Side-chain replacements in a nanobody designed against a peptidase A2 domain-containing protein

The target is a peptidase A2 domain-containing protein from Acidobacteriota.

Target sequence: MAHTFSFRIKHDYDTTKTGITIPVELTDGSNVVQIDAKLDTGASFCIFERAYGEMLGLNVEGGAQALVSTANSTFQAFGHWLTMTALGFQFDVMVYFAADENIRRSVLGRRGFIDQLRLCLIEHDGELYVSKYDDE

Starting nanobody, numbered sequentially along the chain: QVQLQESGGGLVQAGGSLRLSCAGSGRTDSISQVAWFRQAPGKEREFVSSIYYDDGETVYRDSVKGRFTIARDNAANAVYLQMNSLKPEDTAVYYCAAQSIYTGRLYWGQGTQVTVSS

Predicted complex (target, then binder):
């Protein structure tokens, strides 16, 4: 017995690049920044490099403090409630900026991105299918 | 749709406490988290605290951590914000907002005034 799913959006990505890159726009309502972020099903939340928070004019440390653990290190990040646009969808979401400017990690994680979507990944073809998690 | 009603605001002296309630009705089974925001006169609305419905994890704005506690009462279908050690800078209209698991959209209450006198 087969399972069939329908999706509204298809995102083509370049399989020759490291990671599945998704263009993201963040805004606090006044300033806007464009980011190429990587889909990361292993990340608990969305994390962006400090410089993007500074480009938005945020007081990065004024956000909600979080400690992020990776396989090789642990670093501080600070959460800010922003509007994120990705793949034609808009999210009101807590995103985190790394405190250390040398952390070069911009990823779309489970809480606040993946948990609001239905996703189908066909790596062989460089295809990511996406819908918002809704009844329609 | 989700409808939210805040209560518990009022006037309190610095160092005092208030407990805000956010009571939900309607399609409350579709909520992924409830968050409190506040807006002081002439300032932008700012995040205060949130609680996730799946695992109960809480998030706090740094300036309120240790003073404010967010909690959910599933039986009462309500979320509370216990505010201790209040300061004049906590003076604002406080809003609760519920995020839909289906759309990611926030559904806002009408707000409750908190005034902290020095």
């Amino acid at each position: 017995m087969a399972h069939t799913f329908s999706f509204r959006i298809k995102h083509d990505y370049d399989t020759t690049k490291t990671g599945i890159t998704i263009p993201v726009e963040l805004t606090d309502g006044s300033n806007v920044v464009q980011i190429d972020a990587k889909l990361d099903t292993g990340a608990s939340f969305c994390i962006f490099e400090r410089a993007y928070g500074e480009m938005l004019g945020l007081n990065v440390e004024g956000g909600a403090q979080a400690l992020v653990s990776t396989a090789n290190s642990t670093f501080q990040a600070f959460g800010h409630w922003l509007t994120m646009t990705a793949l034609g969808f808009q999210f009101d979401v807590m995103v985190y900026f790394a405190a250390d400017e040398n952390i070069r990690r911009s990823v779309l994680g489970r809480r606040g991105f993946i948990d609001q979507l239905r996703l189908c990944l066909i790596e062989h073809d460089g295809e990511l299918y996406v819908s918002k998690y809704d009844d329609e | 749709q989700v409808q939210l009603q805040e209560s518990g605001g009022g006037l309190v002296q610095a160092g005092g406490s208030l407990r805000l309630s956010c009571a939900g009705s309607g399609r409350t089974d579709s909520i992924s988290q409830v968050a409190w925001f506040r807006q002081a006169p002439g300032k932008e609305r700012e995040f205060v605290s949130s609680i996730y419905y799946d695992d109960g994890e809480t998030v706090y704005r740094d300036s309120v951590k240790g003073r404010f506690t967010i909690a959910r009462d599933n039986a009462a279908n309500a979320v509370y914000l216990q505010m201790n050690s209040l300061k004049p800078e906590d003076t604002a209209v406080y809003y609760c907002a519920a995020q839909s698991i289906y759309t990611g959209r926030l559904y806002w209450g009408q707000g409750t005034q908190v005034t902290v006198s020095s």

All structures and outcomes here come from computed predictions of the interface, and no affinity has been measured.

Trial 1 changes the binder's threonine 58 to alanine in CDR2 and arginine 105 to lysine in CDR3. The pair is predicted to be beneficial, and the variant becomes the parent, the best design so far. Neither position holds a steady contact with the target before or after. Binder Leu106 newly packs against target Asp92, but any effect on it is presumably indirect and cannot be assigned to either replacement.

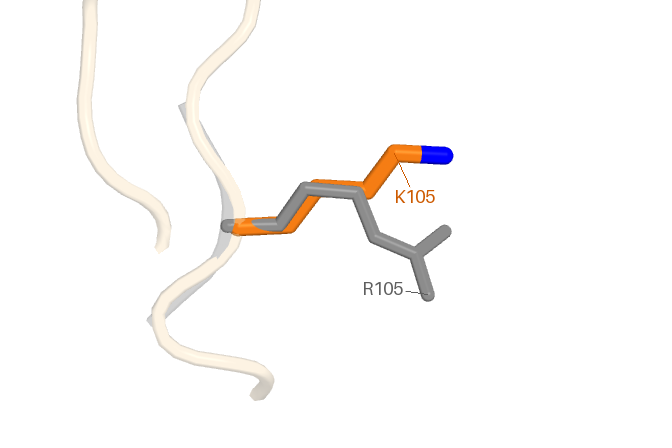
Arginine 105 to lysine, with the old side chain gray and the new one orange; target residues, blue in the close-ups, are too distant to be drawn here. These views use one predicted model apiece and draw its polar contacts as dashes; the text follows the consensus of the predictions, so the two can differ.

Trial 2, leucine 106 to tyrosine in CDR3, is strongly disfavored by the calculation. The parent's leucine rests against target Trp81 and Asp92, whereas the variant has no reliably modelled binding arrangement. A longer, rigid aromatic side chain may fit poorly in the space that leucine occupies. Leu106 is retained.

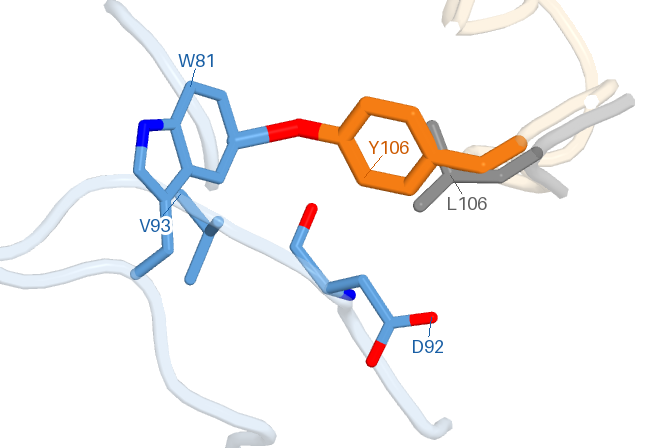
Leucine 106 to tyrosine, with target Trp81, Asp92 and Val93.

In trial 3, tyrosine 102 to arginine in CDR3 is predicted to be neutral. Tyrosine packs against target Tyr133 and Asp134 and shares a backbone hydrogen bond with the latter. Arginine gives up that bond and the Tyr133 contact, but stays against Asp134 and forms a salt bridge with it. The charge pairing appears to offset the losses, and the parent is unchanged.

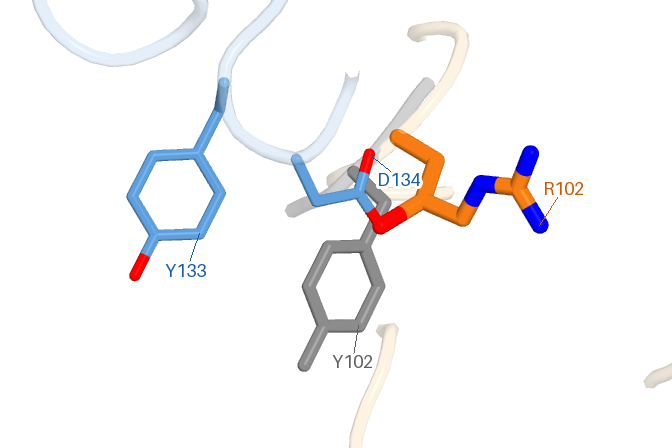
Tyrosine 102 to arginine beside target Tyr133 and Asp134.

Trial 4 combines tyrosine 52 to leucine in CDR2 with tyrosine 102 to tryptophan and threonine 103 to serine in CDR3. It comes out far behind in the prediction and is discarded. In the parent, Tyr52 lies against target Arg111, Tyr102 meets target Tyr133 and Asp134, and the Thr103 backbone hydrogen-bonds to target Lys132. The variant cannot be placed with confidence, so the responsible replacement is unclear.

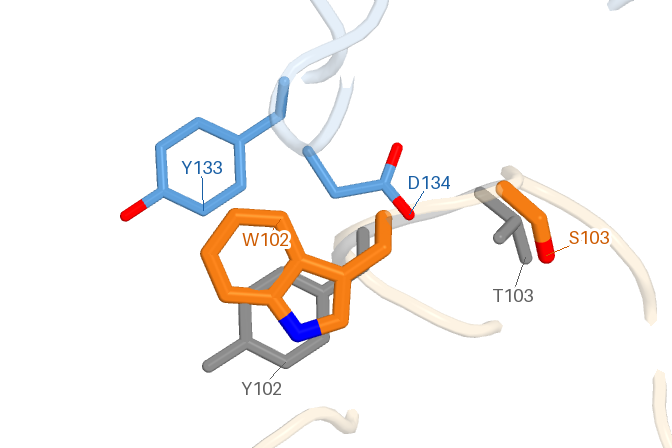
Tyrosine 102 to tryptophan and threonine 103 to serine, overlaid on the parent's pose near target Tyr133 and Asp134.

Trial 5, glutamine 99 to histidine in CDR3, is favored by the calculation and gives a new parent. Histidine preserves glutamine's hydrogen bond to the backbone of target Asp92 and adds packing against target Trp81, plausibly because its ring offers both a polar nitrogen and a flat face. Further away, binder Phe47 and Val59 settle against target Ala64, and binder Tyr60 forms a backbone hydrogen bond with target Gln65.

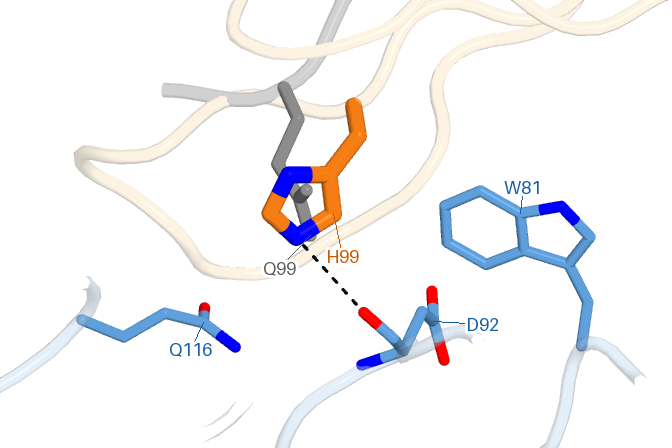
Glutamine 99 to histidine among target Trp81, Asp92 and Gln116.

Trial 6 changes arginine 27 to glutamate in CDR1, which is predicted to be tolerated without gain. Neither side chain makes a lasting contact with the target, which probably explains why reversing the charge matters so little. The parent keeps Arg27.

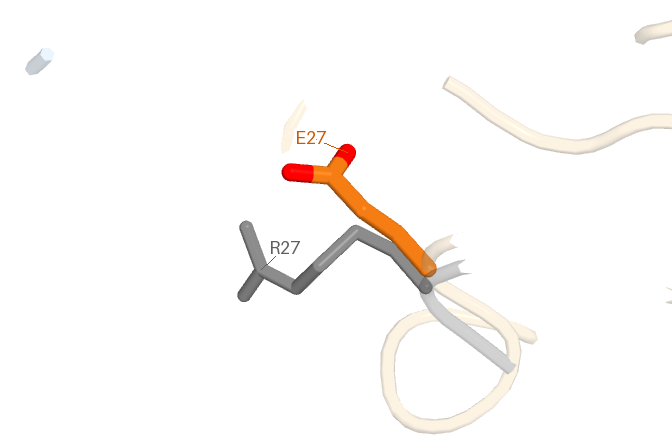
Arginine 27 to glutamate, with no target residue near enough to be drawn.

Trial 7 introduces glutamine 33 to methionine in CDR1, with histidine 99 to leucine and glycine 104 to tyrosine in CDR3. The variant is much less likely to bind, by the model, and is dropped. Methionine still packs on target Trp81, but leucine only grazes Trp81 and Asp92 and loses the hydrogen bond. Tyr104 keeps glycine's backbone bond to target Asp92, packs against Phe91, Gln116 and Lys132, and hydrogen-bonds to the Gln116 backbone. Meanwhile binder Val59, Tyr60 and Arg61 lose hold of target Ala64, Gln65 and Gly62, respectively. New local contacts thus need not improve the interface as a whole.

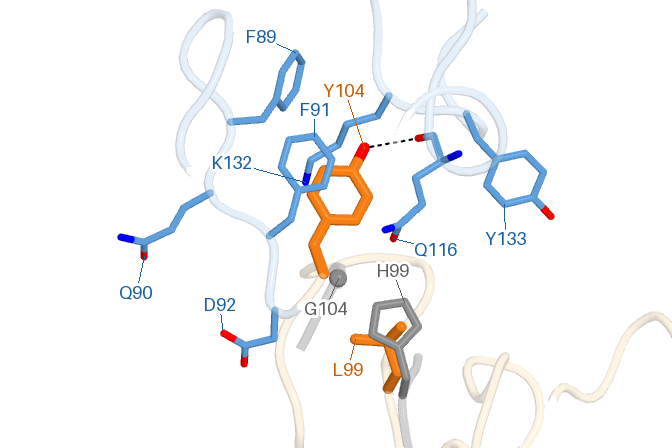
Glycine 104 to tyrosine and histidine 99 to leucine, with target residues including Phe91, Asp92, Gln116 and Lys132.

Trial 8 makes histidine 99 to leucine alone, and the predicted effect is neutral. Leucine packs against target Asp92 but lacks histidine's hydrogen bond and Trp81 contact, and the contacts of binder residues 59 to 61 again disappear. Why these losses cost so little is not apparent. The large drop in trial 7 therefore seems to require Met33 or Tyr104, perhaps in combination with leucine. His99 stays.

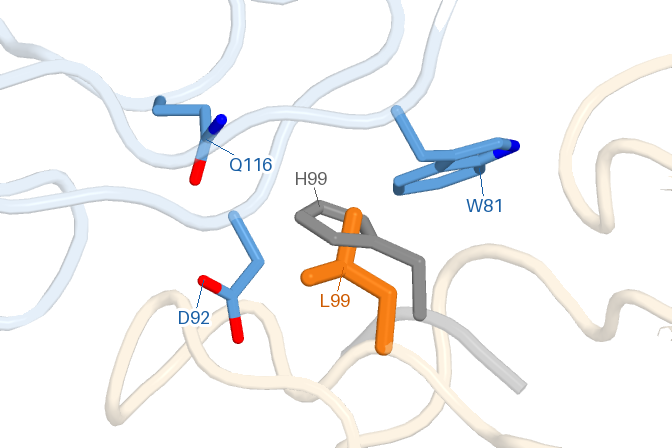
Histidine 99 to leucine, with target Trp81, Asp92 and Gln116.

Trial 9 pairs tyrosine 102 to tryptophan with leucine 106 to threonine. The combination is predicted to be highly damaging and is not kept. The parent's Tyr102 packs on target Tyr133 and Asp134, while Leu106 contacts Trp81 and Asp92 and bonds to the latter through its own backbone. No dependable complex emerges for the variant. Threonine offers less nonpolar surface than leucine, but Trp102 also appears in trial 4, so either could be responsible.

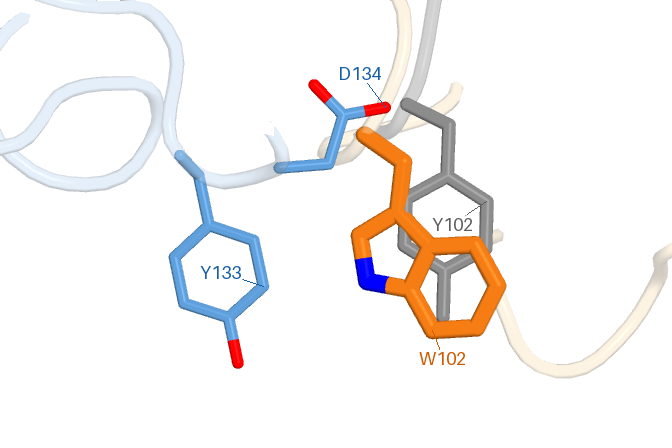
Tyrosine 102 to tryptophan next to target Tyr133 and Asp134.

In trial 10, serine 50 to tyrosine and tyrosine 52 to asparagine in CDR2 accompany isoleucine 101 to lysine in CDR3. The calculation strongly disfavors the set, and the parent stands. Originally Ser50 just brushes target Met94, Tyr52 packs on target Arg111, and Ile101 lies against target Gln116 and Tyr133. The variant's placement is uncertain. Added bulk at 50, a lost ring at 52 and a charge at a packing position are all possible causes.

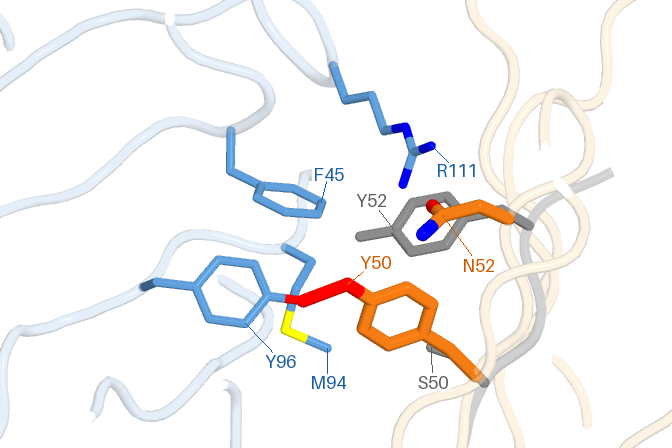
Serine 50 to tyrosine and tyrosine 52 to asparagine, facing target Phe45, Met94, Tyr96 and Arg111.

Trial 11 combines serine 50 to glycine, tyrosine 102 to arginine and threonine 103 to serine. It comes out ahead in the prediction, and all three are carried into the new parent. Glycine gives up the marginal contact with target Met94, arginine trades packing on target Tyr133 for a salt bridge to Asp134, and serine keeps the backbone bond to target Lys132. Binder Gln33 gains a hydrogen bond to target Trp81, and His99 now packs against target Gln116. Arg102 alone is neutral in an earlier parent, so the gain may depend on the smaller residues at 50 or 103, although neither is tested separately.

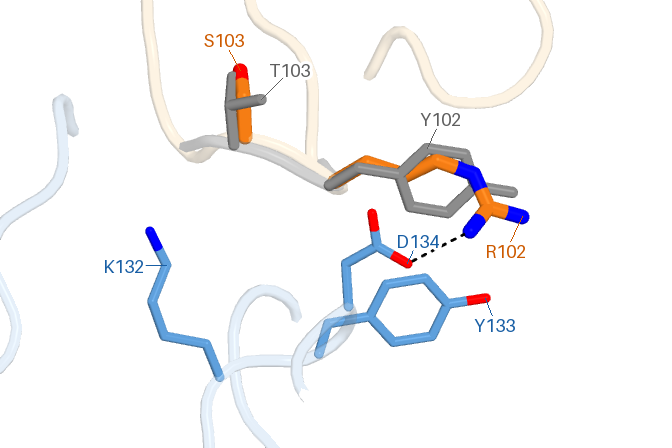
Tyrosine 102 to arginine and threonine 103 to serine along target Lys132, Tyr133 and Asp134.

Trial 12, tyrosine 52 to methionine with aspartate 54 to threonine in CDR2, is predicted to be deleterious and is set aside. In this parent, Tyr52 packs against target Phe45 and Arg111 and hydrogen-bonds to Tyr96. Methionine, lacking the ring and hydroxyl, retains only the Arg111 contact. Uncharged threonine cannot replace the salt bridge from Asp54 to Arg111, and the bond between binder Gln33 and target Trp81 also lapses. Both replacements plausibly contribute.

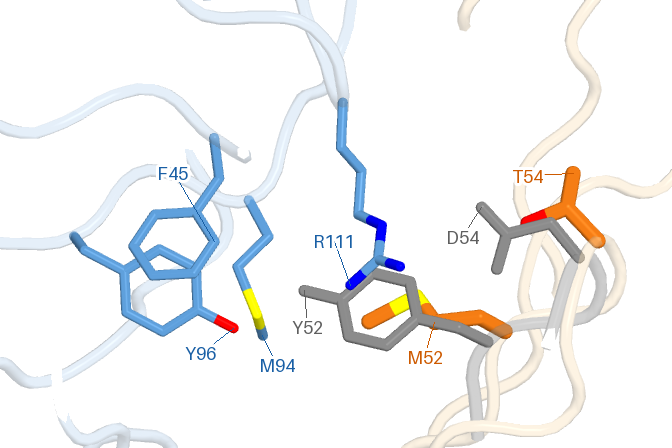
Tyrosine 52 to methionine and aspartate 54 to threonine, with target Phe45, Met94, Tyr96 and Arg111.

For trial 13, glutamate 57 to tyrosine in CDR2, the calculation shows no clear preference. A salt bridge to target Arg111 gives way to packing against target Phe45, and binder Arg102 loses its salt bridge to target Asp134. The new packing may compensate, and binder Asp54 and Asp55 remain available to pair with Arg111. Glu57 is kept.

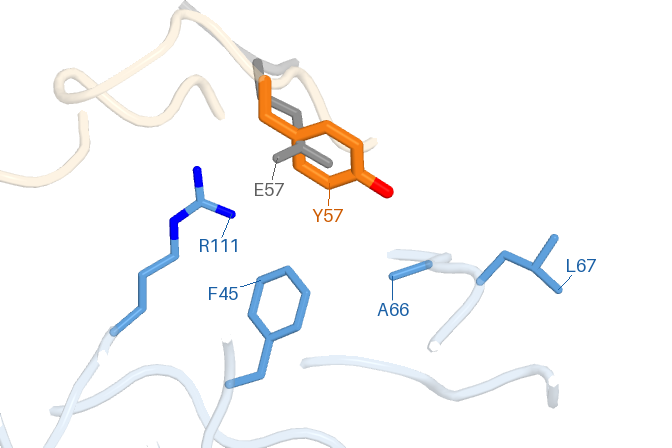
Glutamate 57 to tyrosine near target Phe45, Ala66, Leu67 and Arg111.

Trial 14 changes glutamine 33 to serine, arginine 102 to valine and leucine 106 to isoleucine. The result is far less likely to bind, by the model, and the parent remains. Gln33 and Leu106 both pack on target Trp81 in the parent, and Arg102 pairs with target Asp134. The variant has no well-defined bound position. Serine may be too short, valine cannot form a salt bridge, and isoleucine branches closer to the backbone, but these effects cannot be separated.

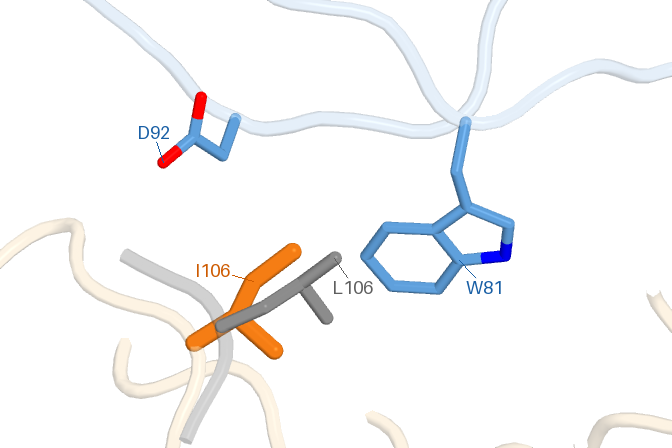
Leucine 106 to isoleucine beside target Trp81 and Asp92.

Trial 15 joins tyrosine 52 to arginine with leucine 106 to isoleucine. It falls far behind in the prediction and is not adopted. The parent's contacts from Tyr52 to target Phe45, Tyr96 and Arg111, and from Leu106 to target Trp81 and Asp92, cannot be followed because the variant is not reliably positioned. Arginine would bring a positive charge close to Arg111, although isoleucine, shared with trial 14, could also account for the loss.

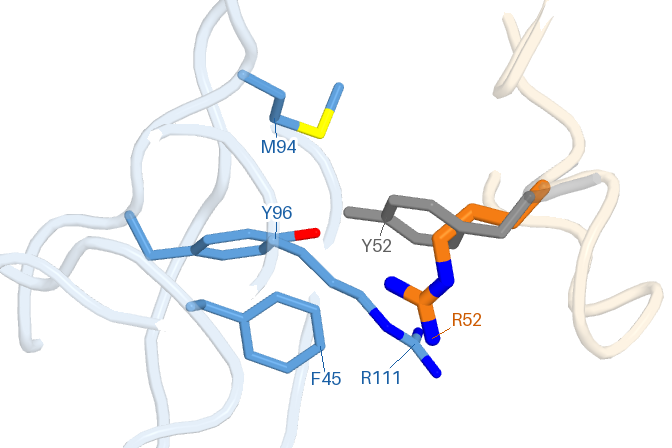
Tyrosine 52 to arginine, with target Phe45, Met94, Tyr96 and Arg111.

In trial 16, isoleucine 101 to leucine and glycine 104 to serine are together predicted to be neutral, leaving the parent in place. Leucine keeps the packing on target Gln116 and Tyr133 but not Asp115. Serine preserves the backbone bond to target Asp92, packs on Phe91 and hydrogen-bonds to Gln116 and Lys132. Binder Ser30 gains a hydrogen bond to target Tyr133, while His99 loses contact with target Gln116 and Arg102 stops packing on Asp134. Gains and losses appear to cancel.

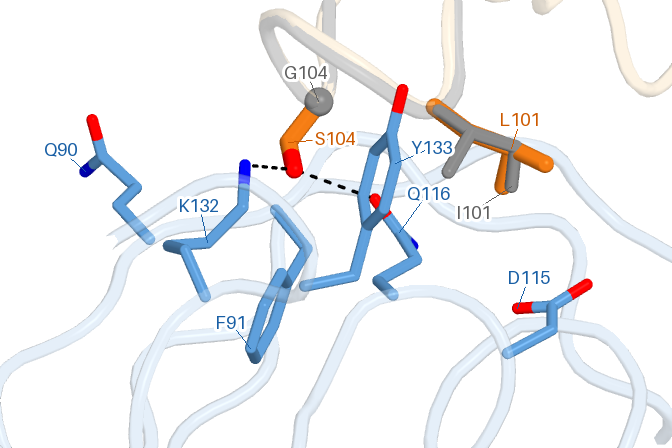
Glycine 104 to serine and isoleucine 101 to leucine, with target residues including Phe91, Asp115, Gln116, Lys132 and Tyr133.

The best design overall is that of trial 11, carrying Gly50, Ala58, His99, Arg102, Ser103 and Lys105. It comes out far ahead of the starting nanobody in the prediction, with a confidently modelled interface.

Final sequence: QVQLQESGGGLVQAGGSLRLSCAGSGRTDSISQVAWFRQAPGKEREFVSGIYYDDGEAVYRDSVKGRFTIARDNAANAVYLQMNSLKPEDTAVYYCAAHSIRSGKLYWGQGTQVTVSS

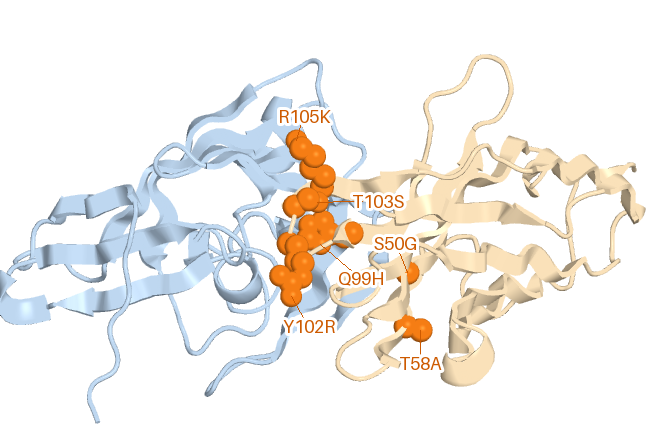
The final complex, with the target pale blue, the binder pale orange and the side chains that differ from the start as orange spheres.

The predictions favor a binder that surrounds target Trp81 with Gln33, Phe37, His99 and Leu106. Leucine at 106 appears especially important: every variant replacing it falls far behind, although only tyrosine is tested alone. Histidine at 99 is preferred to glutamine, while leucine is tolerated. Around target Arg111, the calculation favors acidic residues at 54, 55 and 57, the last exchangeable for tyrosine, together with Tyr52, which also reaches Phe45 and Tyr96. All variants lacking Tyr52 come out behind, though each carries other replacements.

Elsewhere, the modelled interface rests on CDR3 backbone bonds to target Asp92 and Lys132, and on binder Phe47 and residues 59 to 61 along target Gly62 to Gln65. It accommodates an aliphatic residue at 101, arginine or tyrosine at 102 facing target Asp134, and small residues at 50, 103 and 104. The predictions argue against replacing Leu106 or Tyr52 and, less certainly because they occur only in combinations, against bulky residues at 50 or 104, lysine at 101, tryptophan or valine at 102, and loss of Gln33.